# Side-chain swaps in a minibinder against a TipAS domain

The target is a TipAS antibiotic-recognition domain-containing protein from Actinomycetes.

Target sequence: MTDARAGVRPGSAAANELAERHRASVGAYFDCAHSMQVCLGRPFVTDPGYRAFYDGVAPGLAVWLRDVVDANARAHGVDPEAAVWE

Starting binder: MTFREFLRLMFPESTLREIREKLPEEQRRRFRRRYREDVEELRRIFEEQGFEGLIRRLLRIWQEVLQ

Co-folded model of the target and the binder:
Amino acid sequence: MTDARAGVRPGSAAANELAERHRASVGAYFDCAHSMQVCLGRPFVTDPGYRAFYDGVAPGLAVWLRDVVDANARAHGVDPEAAVWE
Amino acid sequence: MTFREFLRLMFPESTLREIREKLPEEQRRRFRRRYREDVEELRRIFEEQGFEGLIRRLLRIWQEVLQ
């Protein structure tokens, strides 16, 4: 079974570019810092409805999305473990 | 799944709480305005394309990594 995400790993340049496009799209609503984007990513794994929806689209998608957002934050100097809404 | 349930996939309740409690009023007004506009467009997409259209819109940034 082919999974395109295997070619786009969290922390890769391609994944970071996607995360920045996502952060820019959130920017239409409010100024979205990397720490805020990390907070937005936490429900992908902690909210049962969110996790179920995204994993229904593709196996492991919810965790992959969270990991991509977190890795991009690290690349921009933000520790995902310590990130808060600011 | 209902349309209302789909809207929570854009912004879960925990995120809405953070926006309400922590963003400056100017940004809260921008959020409310843009959210209302997007809900109107999503209703049109839903009427024309159903949930399949809504899912494509939600995931368009990630499309190159999906099957």

Every structure and binding outcome described here is computed, not measured.

## I19L+W62E

In silico, I19L+W62E should sharply lower affinity relative to the starting binder. Binder W62 originally nestles among target L18, H22, W64, L65 and V68, while binder I19 rests on target F30 and W85. The variant cannot be placed reliably. A carboxylate in that largely nonpolar pocket is the likeliest cause, though I19L may contribute. The starting binder remains the current lead.

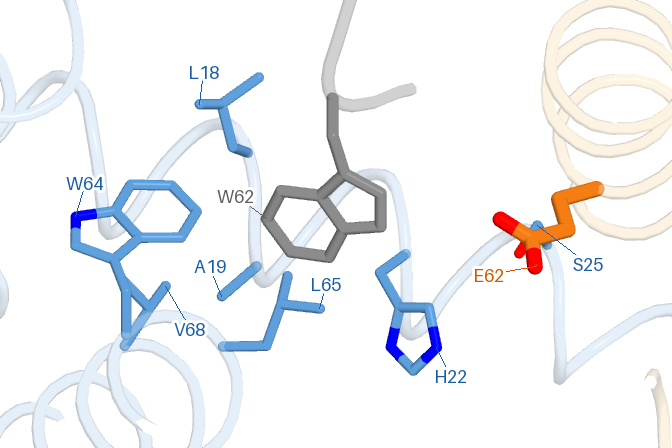
W62E, overlaid on the earlier pose near target L18, H22, W64, L65 and V68, with the old side chain gray, the new one orange and target residues blue. Here and below, any dashes link polar atoms that lie close in one sampled model; only those that persist from model to model count as bonds in the text.

## D38F+W62F

The model says D38F+W62F greatly weakens the interface, and neither swap is kept. No dependable binding mode emerges. Phenylalanine cannot make the hydrogen bond from binder D38 to target Y29, and at binder position 62 it offers a smaller ring than tryptophan. Aromatic character alone may be too little for that pocket, but the two effects cannot be separated.

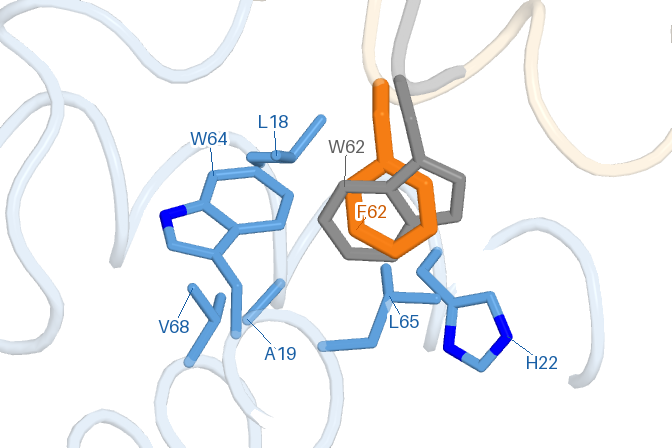
W62F among target L18, H22, W64, L65 and V68.

## F31L+R34Q+E64M

What F31L+R34Q+E64M does is cut predicted binding severely, so the current lead stands. In helix 3, binder F31 lies against target Y29 and shares a backbone hydrogen bond with it, and binder R34 covers target A28 and Y29. In helix 4, binder E64 touches target L18. The variant's placement is uncertain, leaving the loss of an aromatic partner for target Y29 as one plausible explanation.

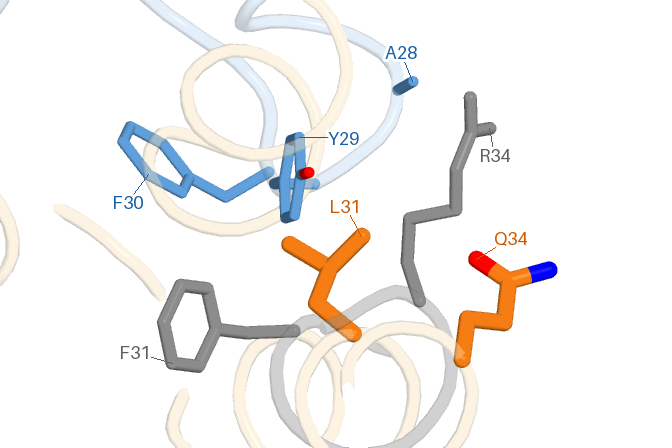
F31L and R34Q, overlaid on the earlier pose beside target A28, Y29 and F30.

## M10R+F11W

In silico, M10R+F11W should raise affinity, and this design becomes the current lead. Binder M10, in helix 1, only grazes target Y29 and Y50, whereas arginine hydrogen-bonds to that Y29. In the adjoining loop, binder F11 meets only target Y29, while tryptophan spans both Y29 and F30. Binder F31 also gains contact with target F30. The larger ring probably knits this aromatic cluster together, although the new hydrogen bond could share the credit.

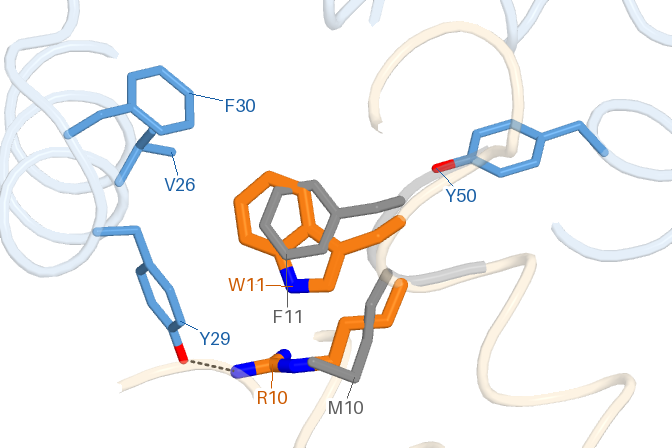
F11W and M10R with target V26, Y29, F30 and Y50.

## E64K+V65Y

The model says E64K+V65Y weakens the interface, so both swaps are dropped. In the current lead, binder E64 touches target L18 and forms a salt bridge with target R21. Lysine finds no lasting partner, as might be expected beside another positive charge. Binder V65 fits against target R5, V8 and W64; tyrosine keeps V8 but trades the others for L18. Either charge reversal or extra bulk could be responsible.

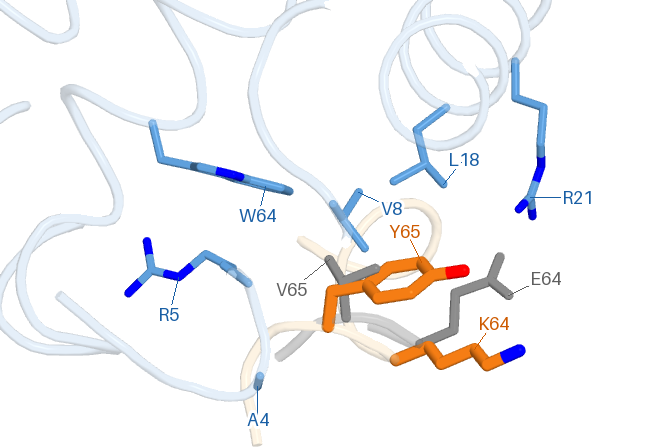
V65Y and E64K near target R5, V8, L18, R21 and W64.

## R10V+R34Q

The effect of R10V+R34Q is to boost predicted binding, making this the current lead. Valine at binder position 10 gives up the hydrogen bond to target Y29 and only brushes target Y50. Binder R34 touches target Y29 and bonds to the backbone of target A28, while glutamine rests against both without that bond. Binder R30 also loses its bond to the target Y29 backbone. These changes are mostly losses and do not explain the improvement.

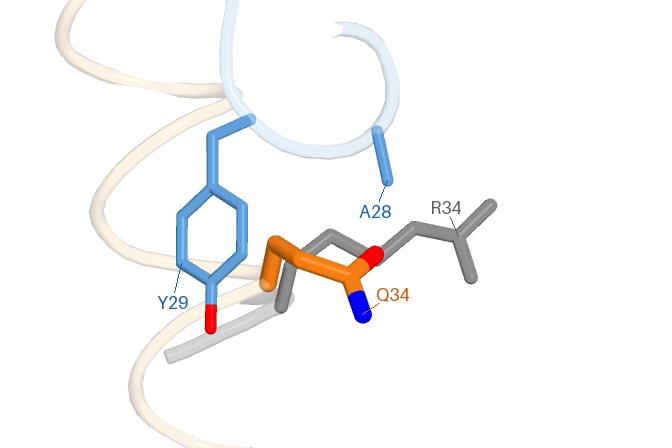
R34Q beside target A28 and Y29.

## W11F+Q34R

In silico, W11F+Q34R should lower affinity substantially, so binder W11 and Q34 stay. Arginine touches the same target residues as glutamine, A28 and Y29. Phenylalanine, however, keeps target Y29 and loses F30, and binder F31 loses that target ring too. This mirrors the contacts gained with F11W and suggests that tryptophan's reach matters, though neither reversal is tested alone.

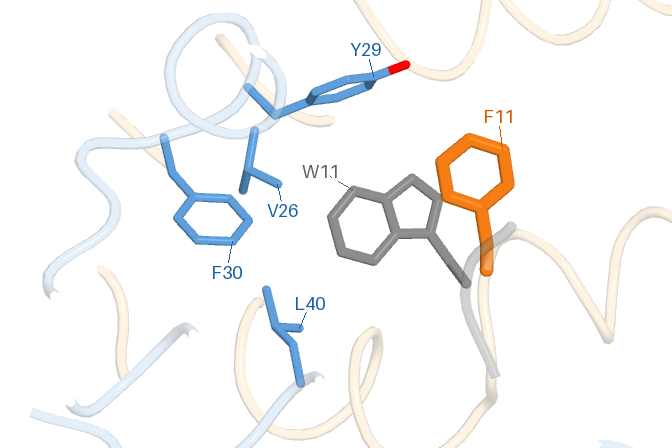
W11F with target V26, Y29, F30 and L40.

## V65M+L66T

The model says V65M+L66T markedly weakens the interface, and the current lead is unchanged. At the end of helix 4, binder V65 contacts target R5, V8 and W64, and binder L66 contacts target V57 and L61. Afterward, methionine reaches only target L18 and threonine only target A4. A longer side chain next to a smaller, more polar one appears to unseat the helix end from its hydrophobic patch.

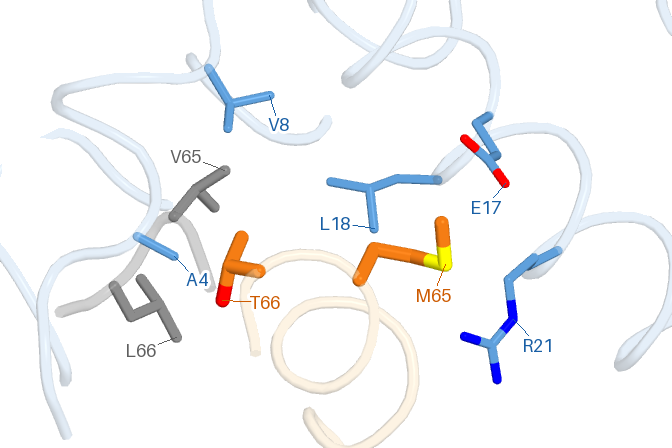
V65M and L66T near target A4, V8 and L18, with the old binder overlaid on the new pose.

## R30K+F31H+I61R

What R30K+F31H+I61R does is reduce predicted binding drastically, and the swaps are discarded. In the current lead, binder R30 and F31 both lean on target Y29 and F30, with the arginine also pairing with target D31. Binder I61 sits against target R21 and H22. The variant yields no trustworthy complex. Lysine lacks arginine's flat head, histidine is more polar than phenylalanine, and I61R puts positive charge near target R21, so each could hurt.

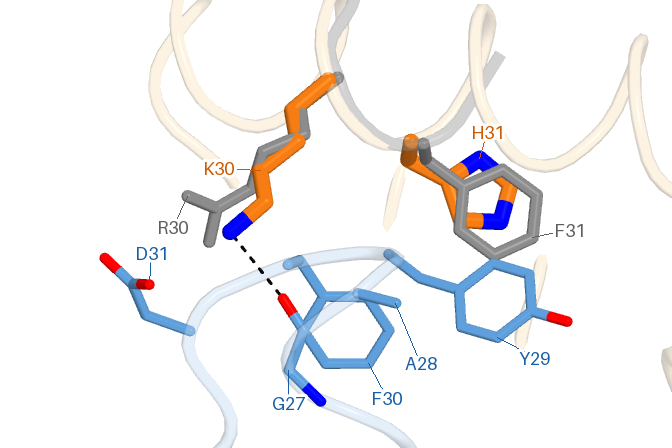
R30K and F31H beside target A28, Y29, F30 and D31.

## E18Q+R30Y

In silico, E18Q+R30Y should lower affinity by a wide margin, so neither swap goes forward. Binder position 18 touches target W85 with either side chain. Tyrosine at binder position 30 retains target Y29 but loses target F30 and the salt bridge to D31. Nearby, binder Q27 also lets go of those two target residues. Because the losses cluster here, R30Y is the stronger suspect.

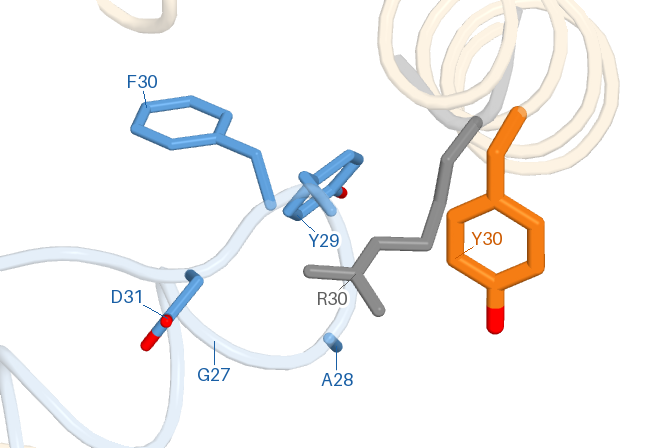
R30Y with target Y29, F30 and D31.

## R30E+F31I+Q34A

The model says R30E+F31I+Q34A severely weakens the interface, and the current lead holds. These helix 3 residues normally cover the target from A28 to D31, but the variant has no convincing docked position. Glutamate would face target D31 with a like charge, isoleucine removes a ring from the aromatic cluster, and alanine offers less surface. Any of these might contribute.

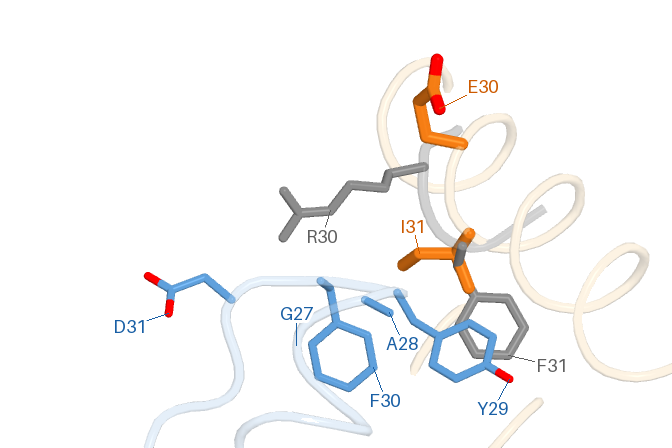
R30E and F31I near target A28, Y29, F30 and D31.

## V10R+E26K+L58R

What V10R+E26K+L58R does is boost predicted binding, and all three swaps enter the current lead. Where binder V10 only skims target Y50, arginine hydrogen-bonds to target S25 and adds a backbone hydrogen bond with Y50. Also in helix 1, binder F6 gains target F53 and binder L9 gains target G49.

Binder position 26 has no persistent contact before or after, and L58R exchanges packing against target F53 for glancing contact with F53 and Y54. Better seating of helix 1 is a reasonable reading. Still, an earlier design improves while losing R10, so arginine's value there may depend on its surroundings.

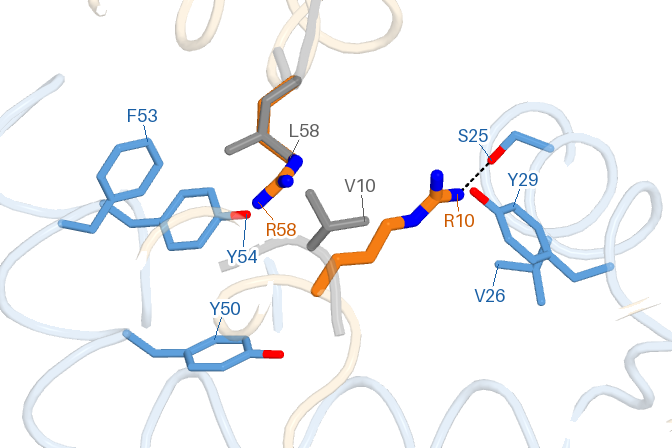
V10R and L58R with target S25, Y29, Y50, F53 and Y54.

## L23Y+Q34P

In silico, L23Y+Q34P should lower affinity steeply, and the pair is set aside. Binder L23, in the loop before helix 3, touches target F30, and binder Q34 lies over target A28 and Y29. The new contacts are too uncertain to read. Proline lacks the backbone hydrogen a helix needs and may distort helix 3, while tyrosine may crowd the loop.

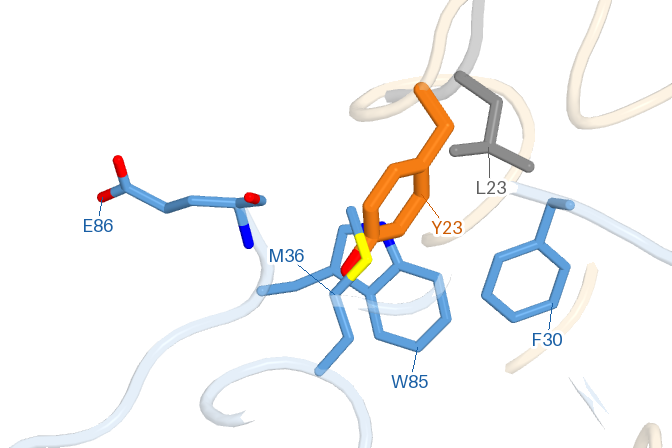
L23Y, overlaid on the earlier pose near target F30, M36 and W85.

## K22E+L23F+D38H

The model says K22E+L23F+D38H leaves a much weaker interface, so none is adopted. The swaps alter binder K22 against target W85, binder L23 against target F30, and the hydrogen bond from binder D38 to target Y29. No reliable arrangement is found. Positions 23 and 38 of the binder have now each taken two different rings in poorly faring designs, which hints at limited tolerance, though other swaps always come along.

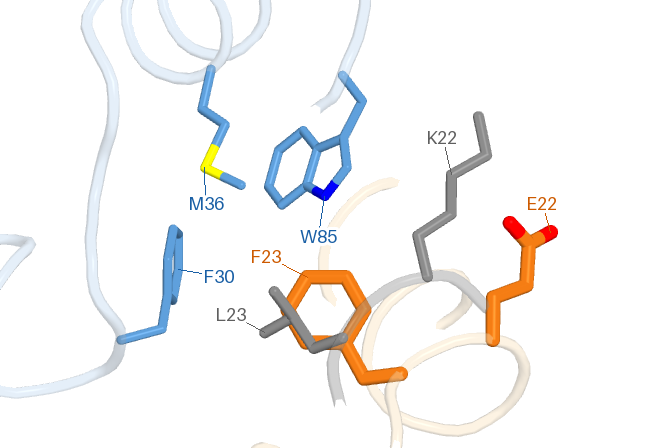
L23F and K22E, overlaid on the earlier pose beside target F30, M36 and W85.

## Q34M+I55V+L59M

What Q34M+I55V+L59M does is leave predicted binding about as it was, so the current lead is retained. Binder M34 still covers target A28 and Y29, and binder V55 still meets target F53. Binder M59 keeps target Y54 but loses V57, while binder L9 gains a backbone hydrogen bond with that Y54. These positions seem to accept uncharged replacements of similar size.

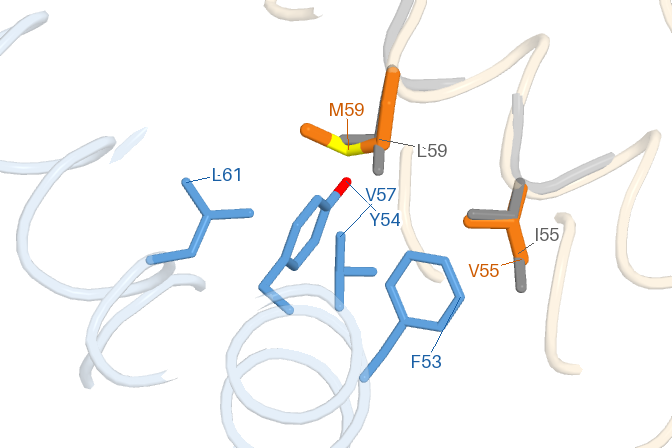
L59M and I55V with target F53, Y54, V57 and L61.

## L9F+V65F

In silico, L9F+V65F should greatly lower affinity, and both swaps are left behind. Binder F9 preserves leucine's packing against target G49, Y50 and F53, though its backbone hydrogen bond moves from target Y50 to Y54. Binder F65 keeps target V8 and gains L18 and a backbone bond with A4, but loses target W64. Binder W62 loses that tryptophan as well, suggesting that bulk at position 65 disturbs the neighboring pocket.

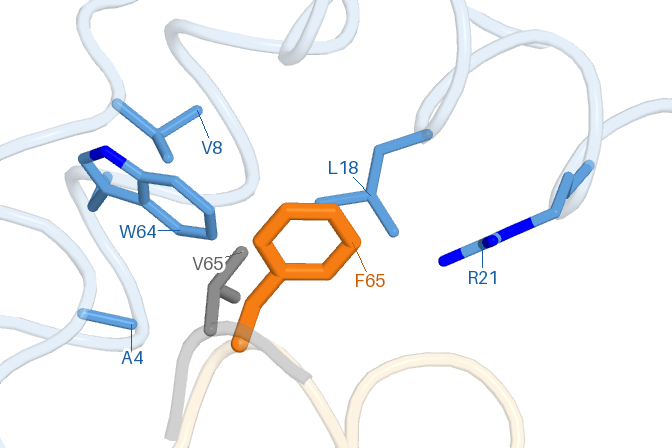
V65F near target A4, V8, L18 and W64.

## L9A+R30E

The model says L9A+R30E weakens the interface heavily, and the current lead stays. Alanine at binder position 9 retains only target F53, giving up G49 and Y50, and the backbone bonds from binder positions 9 and 10 to that tyrosine disappear. Binder E30 scarcely reaches target Y29 and loses arginine's hold on target F30 and D31. Lost packing and charge repulsion probably both play a part.

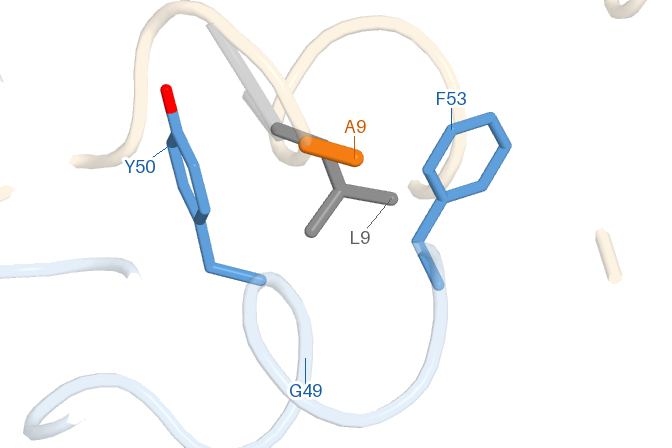
L9A beside target G49, Y50 and F53.

## The accumulated swaps: M10R+F11W+E26K+R34Q+L58R

The best design overall is the one reached with V10R+E26K+L58R. It is predicted to bind far better than the starting binder, and its interface is modelled with confidence.

Final binder: MTFREFLRLRWPESTLREIREKLPEKQRRRFRRQYREDVEELRRIFEEQGFEGLIRRRLRIWQEVLQ

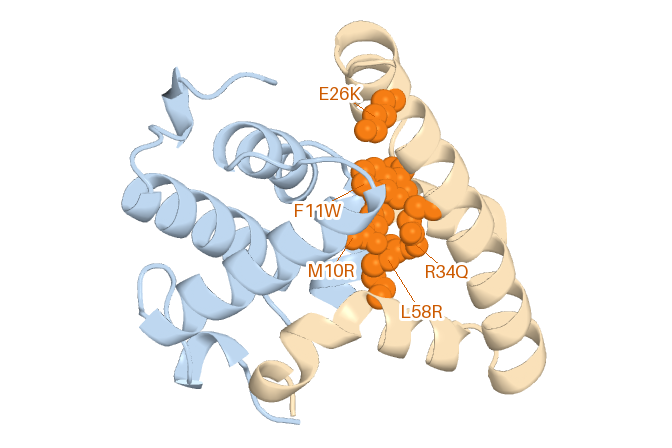
The whole final complex, with the target pale blue, the binder pale orange and side chains that differ from the start as orange spheres.

## What this target wants from a binder

The predictions favor close coverage of target Y29, F30 and D31. On the binder, that means tryptophan at 11 and phenylalanine at 31 against the rings, arginine at 30 for the salt bridge, and Q27 and D38 for hydrogen bonds. Binder I19 and L23 add aliphatic packing against target F30. Near target Y50, the favored pairing is binder L9 with R10, although the arginine's benefit appears conditional.

Along helix 4, the predictions favor binder W62 in the pocket lined by target L18, H22, W64, L65 and V68, supported by a compact V65 and hydrophobic I61 and L66. Binder positions 34, 55 and 59 allow modest changes, and 58 accepts arginine.

Because swaps always come in groups, the warnings for individual binder positions are inferences. The predictions argue against shrinking L9, W11 or W62, replacing R30 or F31, enlarging V65, putting rings at 23 or 38, introducing proline into helix 3, and placing positive charge at 61 or 64 beside target R21.